A helical minibinder against a gluconate 2-dehydrogenase subunit 3-like protein

Our starting design was a 66-residue minibinder, two helices joined by a loop, lying against a mostly helical face of the gluconate 2-dehydrogenase subunit 3-like protein from Cytophagales. Every structure and binding outcome here was computed, and none was measured.

The target had this sequence: MSQLLLITVADFLEFWPLSRNTAPELVDPYIRKAQLFDVRPLLTAEEWAGFERNLGNGSSEFPGVEFDPAEFLATPPTSGWDNPTLAALWTGFVRPLLVTEAFRRLLLWHGTHMTGNGAETFSDGSNQPISASRRAELKADVEAERNLYAGRLQAALRAYRGPQPTTTCGNSRRRPGRGSVTFHAI

The binder began as: HHHSRSRRRRRRRLRRSLREAFASYSAARERWRASGGDSGSEEGRELRAARLALQDAFLALQRALS

The predicted pose of the binder on its target:
């Protein structure tokens, strides 16, 4: 099933040494896998649909203008996003993890299937292929960063989702009515 | 009553802190782009630090809301 890709090559440049000239067809399969297997399972269908709705297909809501991540991130997009907390969750946690998971998969694939001098897909900005030792360091860095972002996303999701709403019956009635009207219930 | 006002003040302060962290992250991204957009540069490392600070501000606010 075709899936909306929430990031592009441009998103990688902030995080990892991907060549700006990398063709989308080399990267898109790894973005798709990262979305399907690494990130989407961490989220509810409602959260994921919210990202899809607000990120859209590239230019559908912005005629004649390229998406500018810096402007998007600099202004919490309460008017452009229907949930400012969801926008902050994307910007701060989901996007960094998604980019990193996609890059991790791409890097592993090149390590198992590419046999030439490092593909020009990975670049330090000098248009030179990265060395084998730099590639090994990069692999370790990507794994560490993936673990960091995954842990931080999980913490953010626990905080964002919060405790169960108190408007349903059940456990909120069991509180011994510590009688404290100064607690949030009032 | 006292606890409600204290929570509101803390939440208001944390929202301001989050907005500031977003602004700092955006400024770091602008410096990173202007420097050539290399993730391994000093500007790239500063951008990463700003990202982590943004994450911290978000988590602090969300804990205060829960």
């Amino acid at each position: 099933m075709s899936q909306l890709l929430l990031i592009t090559v441009a998103d990688f440049l902030e995080f990892w040494p991907l060549s700006r000239n990398t063709a989308p067809e080399l990267v898109d399969p790894y973005i798709r896998k990262a979305q399907l297997f690494d990130v989407r399972p961490l989220l509810t269908a409602e959260e994921w649909a919210g990202f899809e709705r607000n990120l859209g297909n590239g230019s559908s809501e912005f005629p004649g203008v390229e998406f500018d991540p810096a402007e998007f991130l600099a202004t919490p997009p309460t008017s452009g996003w229907d949930n400012p907390t969801l926008a902050a969750l994307w910007t701060g946690f989901v996007r960094p993890l998604l980019v990193t998971e996609a890059f991790r998969r791409l890097l592993l694939w090149h390590g198992t299937h590419m046999t030439g001098n490092g593909a020009e897909t990975f670049s330090d900005g000098s248009n030179q292929p990265i060395s084998a030792s730099r590639r090994a360091e990069l692999k370790a860095d990507v794994e560490a960063e993936r673990n960091l972002y995954a842990g931080r996303l999980q913490a953010a999701l626990r905080a964002y989702r919060g405790p169960q709403p108190t408007t349903t019956c059940g456990n909120s009635r069991r509180r011994p009515g510590r009688g404290s009207v100064t607690f949030h219930a009032i | 009553h006292h606890h409600s006002r204290s929570r509101r003040r803390r939440r208001r302060r944390l929202r301001r802190s989050l907005r500031e962290a977003f602004a700092s992250y955006s400024a770091a991204r602008e410096r990173w782009r202007a420097s050539g957009g290399d993730s391994g540069s000093e500007e790239g490392r500063e951008l990463r630090a700003a990202r982590l600070a943004l994450q911290d501000a978000f988590l602090a606010l969300q804990r205060a809301l829960s």

The binder's second helix made most of the contacts. Its F58 and L59 rested on a hydrophobic patch around target F93 and A156, while its L52, Q55 and D56 held target R152 through hydrogen bonds and a salt bridge. Nearer the loop, binder Y25, R29, W32, L47 and R51 gathered around target E14. Each variant was made from the best design so far, which we will call the parent.

Introducing R29W and R51Y into the binder sharply lowered its predicted affinity. Both arginines had formed salt bridges with target E14, and with aromatic rings in their place the binder had no reliable position on the target. Lost charge pairing was a plausible cause, though the effects of the two substitutions could not be separated.

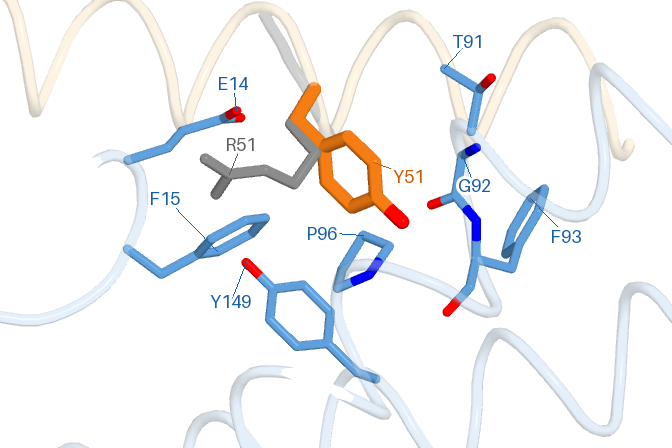
R51Y, overlaid on the parent's pose near target E14, F15 and Y149, with the old side chain gray, the new one orange and target residues blue. Throughout, dashed lines are the polar contacts of just the one model drawn; some don't hold up in repeat predictions, and the text doesn't count them.

One would expect the Y25E and L52K variant to bind far more weakly than the parent. Binder Y25 had hydrogen-bonded to target E14, and the backbone of binder L52 to target R152. No dependable complex emerged, perhaps because each substitution brought like charges together, glutamate beside glutamate and lysine beside arginine.

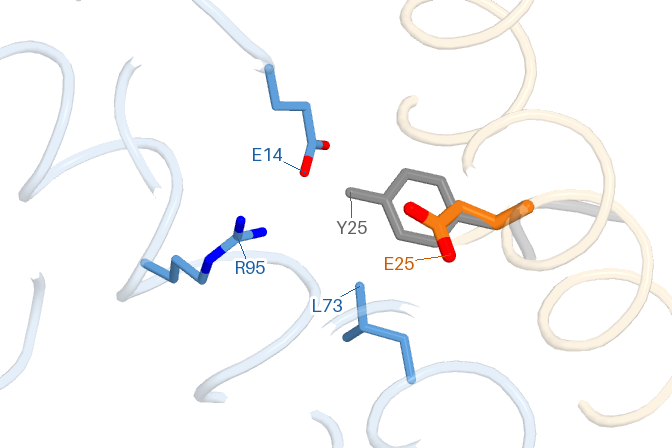
Y25E, overlaid on the parent's pose, with target E14, L73 and R95.

When R33M and F58Y were introduced, predicted binding was weakened. Binder position 33 had no lasting contact with the target before or after. At binder position 58, tyrosine gained a hydrogen bond to the backbone of target A156 but gave up the packing on target T85 and L89. That suggested a hydroxyl was a poor trade in this largely nonpolar patch.

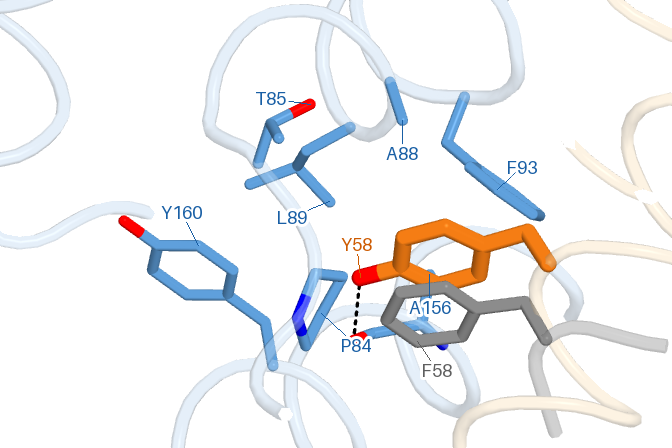
F58Y among target T85, A88, L89, F93 and A156.

Next came F22Y, R48N and R51E, and the modelled effect was a much looser hold. Binder F22 had leaned on target A88 and T91, and the two arginines had paired with target E145 and E14. The variant could not be placed with confidence. Removing both positive charges and adding a negative one probably suited that acidic neighbourhood badly.

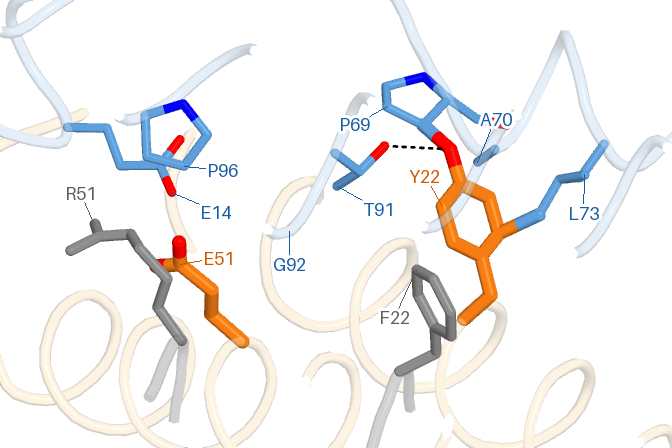
R51E and F22Y, with target E14, P69, T91 and P96.

Introducing F22H, L52M and D56E greatly reduced the computed affinity. In the parent, binder F22 lay on target A88 and T91, while binder D56 and the backbone of L52 held target R152. The variant's placement was uncertain, and the old contacts offered no clear explanation, since glutamate kept the charge and methionine could in principle make the same backbone bond.

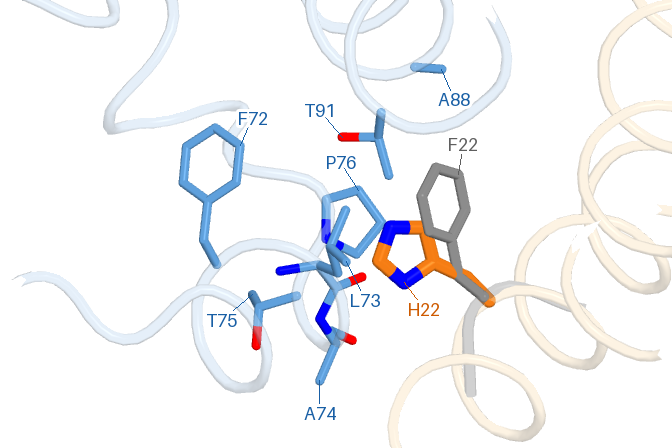
F22H, superimposed on the parent's pose, near target F72, A88 and T91.

The variant with R51L and S66N was expected to bind more tightly than the parent. Binder L51 gave up the salt bridge to target E14 and the hydrogen bond to target Y149, but it still packed against target F15, P96 and Y149 and now reached G92 as well. Binder R48 gained a hydrogen bond to the backbone of target F15, while binder position 66 went from grazing the target to having no steady contact. The likeliest reading was that the hydrophobic surroundings of position 51 preferred leucine to a charged side chain, though neither substitution was tested alone. Both were carried forward in the new parent.

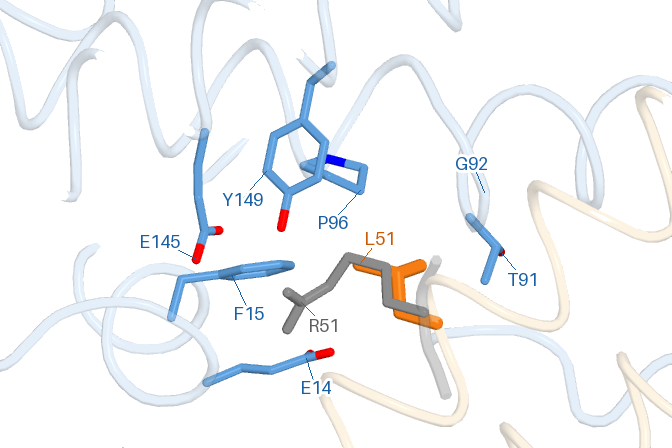
R51L among target E14, F15, G92, P96 and Y149.

When L51Y and F58Y went into that parent, modelled binding was severely weakened. Binder Y51 hydrogen-bonded to the backbone of target T91 and kept target P96, but lost F15, G92 and Y149. Binder Y58 lost target A156, the whole binder shifted, and its F22 left target A88 and T91. Both tyrosines had appeared in earlier losing variants, and their added bulk and polarity may have fitted poorly.

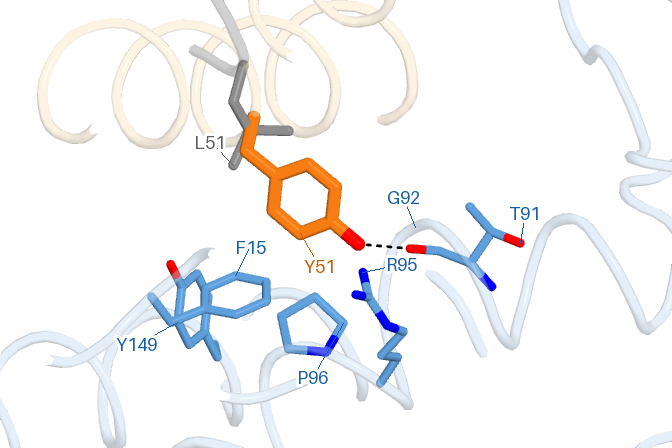
L51Y, with target F15, T91, P96 and Y149.

The change to R48V and Q62I gave a looser predicted hold. Binder I62 sat against target A159 just as the glutamine had. Binder V48, however, only brushed the target, where arginine had made a salt bridge to target E145 and both packed against and hydrogen-bonded to target F15. Valine presumably lacked the reach and charge, and new contacts from the binder's first helix to target D68 and A70 did not compensate.

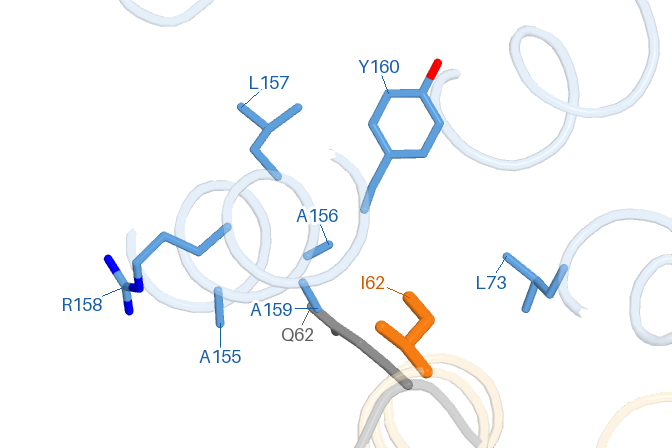
Q62I beside target A155, A156, A159 and Y160.

Introducing L47H and L59F lowered the predicted affinity steeply. Binder H47 added a hydrogen bond to target E14, and binder F59 stayed on target F93, A155 and A156 while losing R152. But the binder moved, taking its S39 and L51 off target F15 and costing Q55 its packing on target R152. The rings may have been too bulky for the original seating.

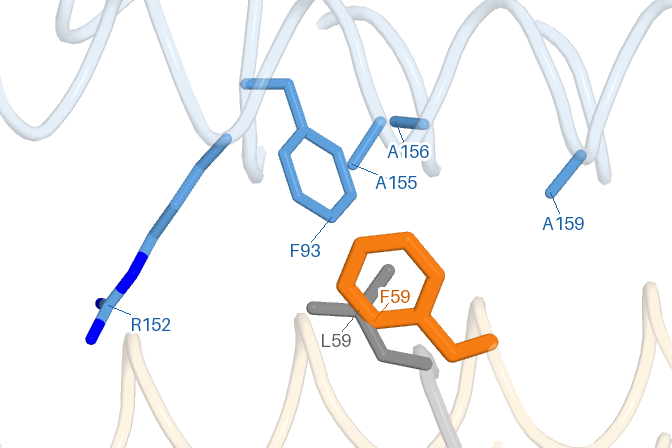
L59F, with target F93, R152, A155 and A156.

One would expect the A23V and L54Y variant to bind more tightly than its parent. Binder position 23 made no steady contact in either form. Binder L54 had scarcely reached target T91 and G92, whereas tyrosine packed on target P69 and G92 and hydrogen-bonded to the backbone of A88. The binder shifted, gaining first-helix contacts with target D68 and A70, while its F22 left target A88 and T91 and its Y25 lost the bond to target E14. The longer side chain at position 54 plausibly filled a gap. This variant, with both substitutions, became the parent.

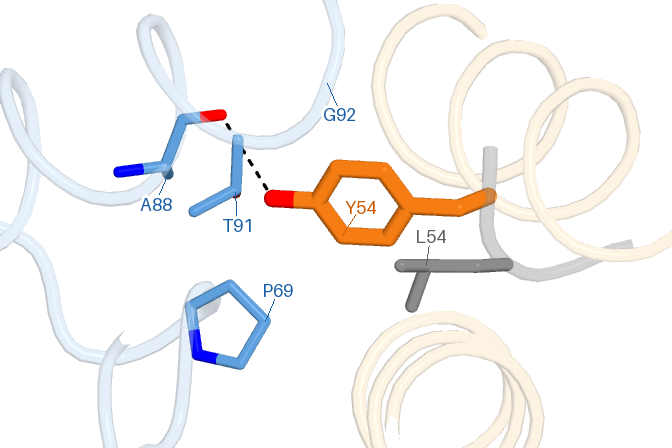
L54Y, with target P69, A88, T91 and G92.

When G36Y, R48W and D56Q were introduced, computed binding was greatly weakened. The backbone of binder G36 had hydrogen-bonded to target R20, and binder R48 and D56 had formed salt bridges with target E145 and R152. No trustworthy arrangement was found. The loss of both charges could account for that, as could the loss of a flexible glycine in the loop.

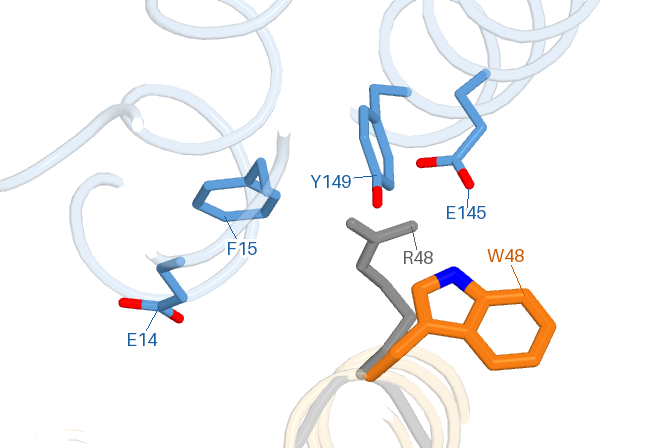
R48W, overlaid on the parent's pose, near target E14, F15, E145 and Y149.

Then came R29F, F58T and N66W, and the predicted hold was far looser. Binder R29 had paired with target E14 and E61, binder F58 had nestled among target F72, A88, L89, F93 and A156, and binder N66 had hardly touched anything. With no credible complex to inspect, we could only infer that phenylalanine could not replace the charge, or that threonine was too small for the patch.

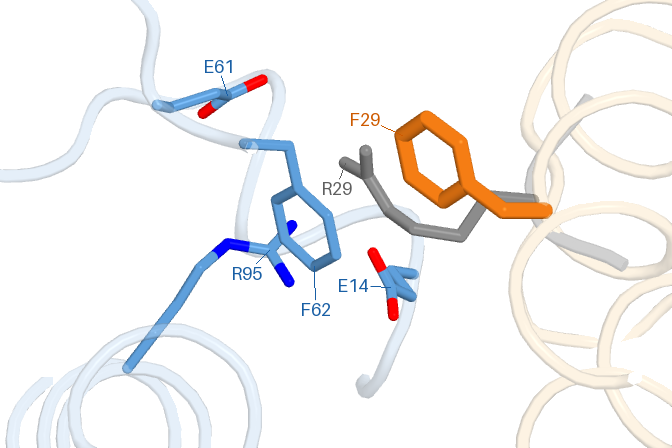
R29F, superimposed on the parent's pose, with target E14, E61, F62 and R95.

Introducing Q55W and F58T caused a large drop in modelled affinity. Binder Q55 had hydrogen-bonded to both the backbone of target G92 and target R152, a bridge that tryptophan was unlikely to reproduce. Threonine again removed the binder's ring from beside target F93, and again the binder had no well-defined position. Either loss might have been enough.

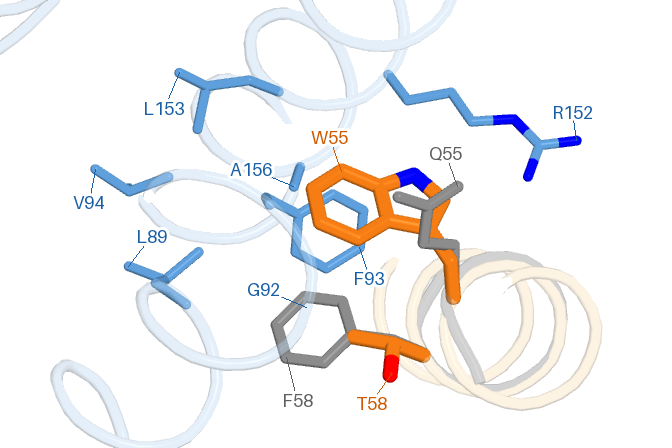
Q55W and F58T, overlaid on the parent's pose, among target L89, G92, F93, R152 and A156.

The H2L, F22Q and L59I variant was expected to bind more tightly than the parent. Binder position 2 had no steady contact either way, and binder I59 kept the packing on target F93, A155 and A156, though not R152. Binder F22 had by then been resting on target P63, F67 and P69, and glutamine let those go. As the binder shifted, its R15 and L18 also left that stretch, its Y25 regained the hydrogen bond to target E14 and packed on target T91, and its R48 bonded to the backbone of E14. The gain may have come from this reseating, but no single substitution could be credited. All three passed into the new parent.

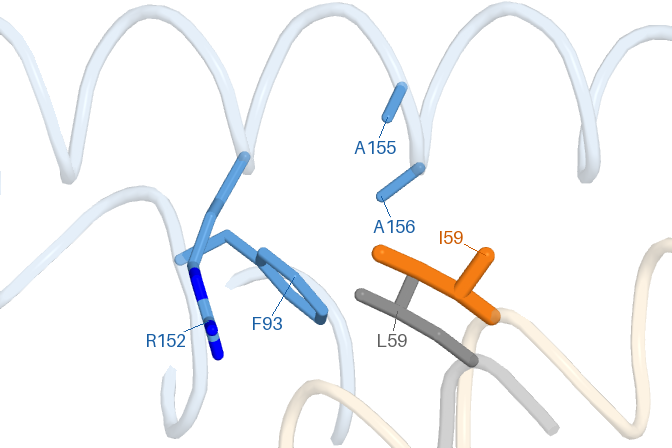
L59I beside target F93, R152, A155 and A156.

When R29Y and Y54I were introduced, predicted binding became much weaker. Binder R29 had supplied a salt bridge to target E14, and binder Y54 had covered target A88, T91 and G92. As with the earlier aromatic replacements of R29, no convincing placement remained. That pointed to the charge, although shortening the side chain at position 54 may also have reopened a gap.

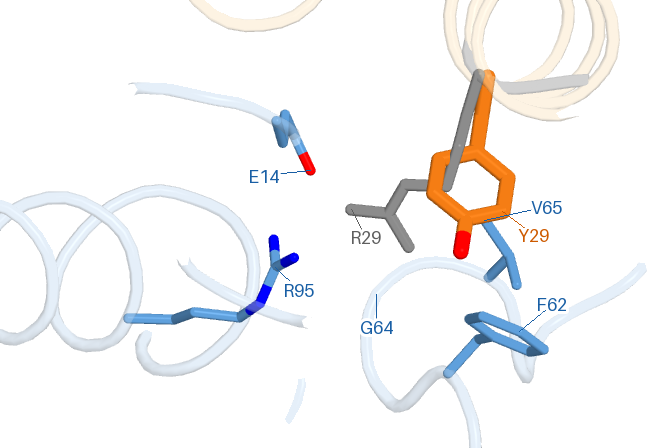
R29Y, overlaid on the parent's pose, near target E14, F62 and R95.

With the change to S39H, L47N and I59F, the computed hold loosened greatly. Binder H39 added a bond to the backbone of target F15 and packing on target P17, binder N47 traded packing on target E14 for a hydrogen bond, and binder F59 reached target R152. Yet the binder moved, its L52 lost target R152, and its R48 exchanged the backbone of target E14 for a salt bridge to target E145. These mixed changes did not readily explain so large a loss, though both variants carrying F59 and a polar residue at position 47 had shifted and fared badly.

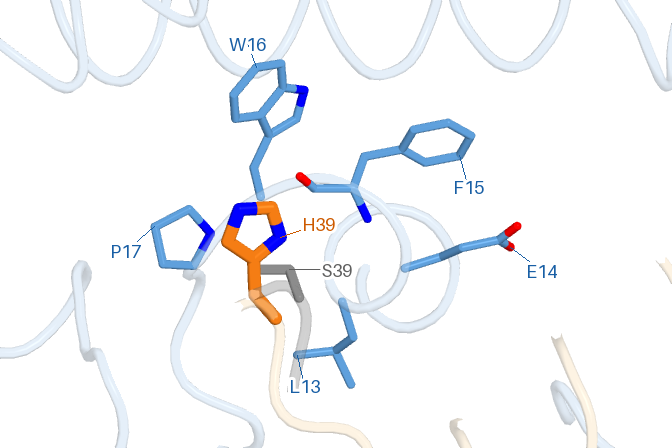
S39H, with target E14, F15, W16 and P17.

Introducing G37M, S39A and Q62M kept the predicted affinity about where it was. Binder M37 only skimmed target L13 and R20, as glycine had. Binder A39 still lay on target F15 and W16, and binder M62 on target A159 and Y160. Binder Y25 and R29 picked up packing on target F62 without evident benefit. The three positions seemed to tolerate these side chains, and the parent was retained.

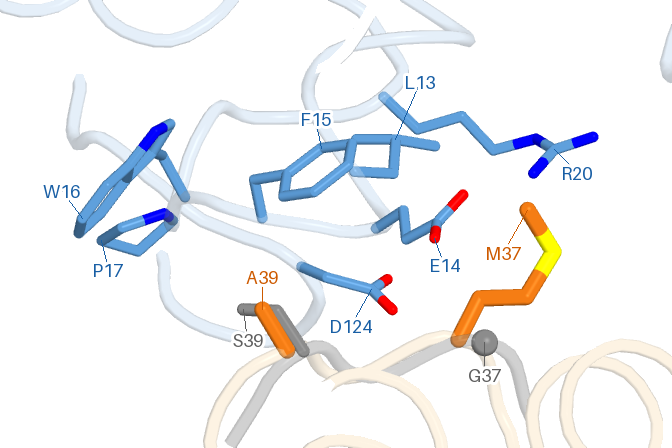
S39A and G37M, near target L13, F15, W16 and R20.

One would expect the L52K, Q55L and R63W variant to bind far more weakly than the parent. Binder R63 had been marginal to the interface, but binder L52 and Q55 had both packed on and hydrogen-bonded to target R152. The variant had no reliable fit. Leucine could not make glutamine's side-chain hydrogen bonds, and lysine once more put a positive charge near the target arginine, so either may have contributed.

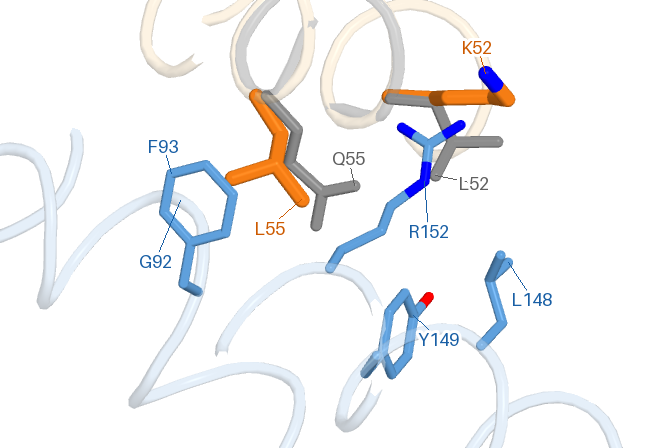
Q55L and L52K, superimposed on the parent's pose, with target G92, F93, Y149 and R152.

The best design overall therefore carried H2L, F22Q, A23V, R51L, L54Y, L59I and S66N. It was predicted to bind far better than the starting design, and its interface was modelled with confidence.

Its sequence was: HLHSRSRRRRRRRLRRSLREAQVSYSAARERWRASGGDSGSEEGRELRAALLAYQDAFIALQRALN

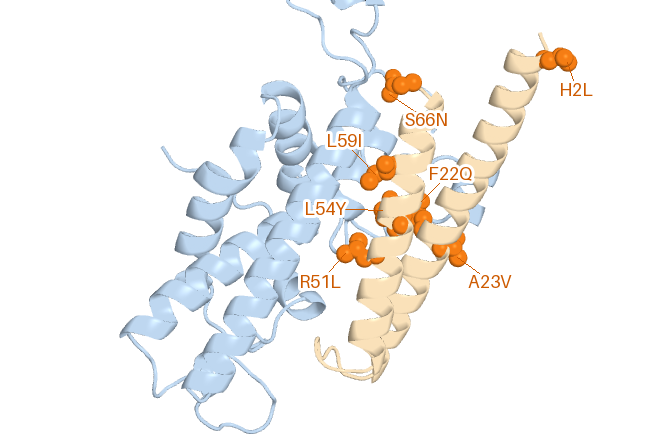
The whole final complex, with the target pale blue, the binder pale orange and the side chains that differ from the start as orange spheres.

So what did this target want from a binder? Substitutions always came in groups, so the lessons for single positions were inferences. The predictions favored a largely hydrophobic face on the binder's second helix: leucine at 51 against target F15, P96 and Y149, tyrosine at 54 over target A88, T91 and G92, phenylalanine at 58 on target L89 and F93, and isoleucine or leucine at 59 beside target A155 and A156. Around that face they favored keeping binder Y25, R29 and R48 as polar partners for target E14 and its surroundings, with binder W32 and L47 packed alongside, and binder L52, Q55 and D56 around target R152.

The predictions went against variants with tyrosine at binder position 51, tyrosine or threonine at 58, or phenylalanine at 59 together with a polar residue at 47. They also went against those that gave up the binder's arginines at 29 and 48 or its glutamine at 55, or that set a like charge beside target E14 or R152. An added hydrogen bond was no guarantee of progress, and the favored designs matched side-chain size to the nonpolar surface while keeping those two charged target residues partnered.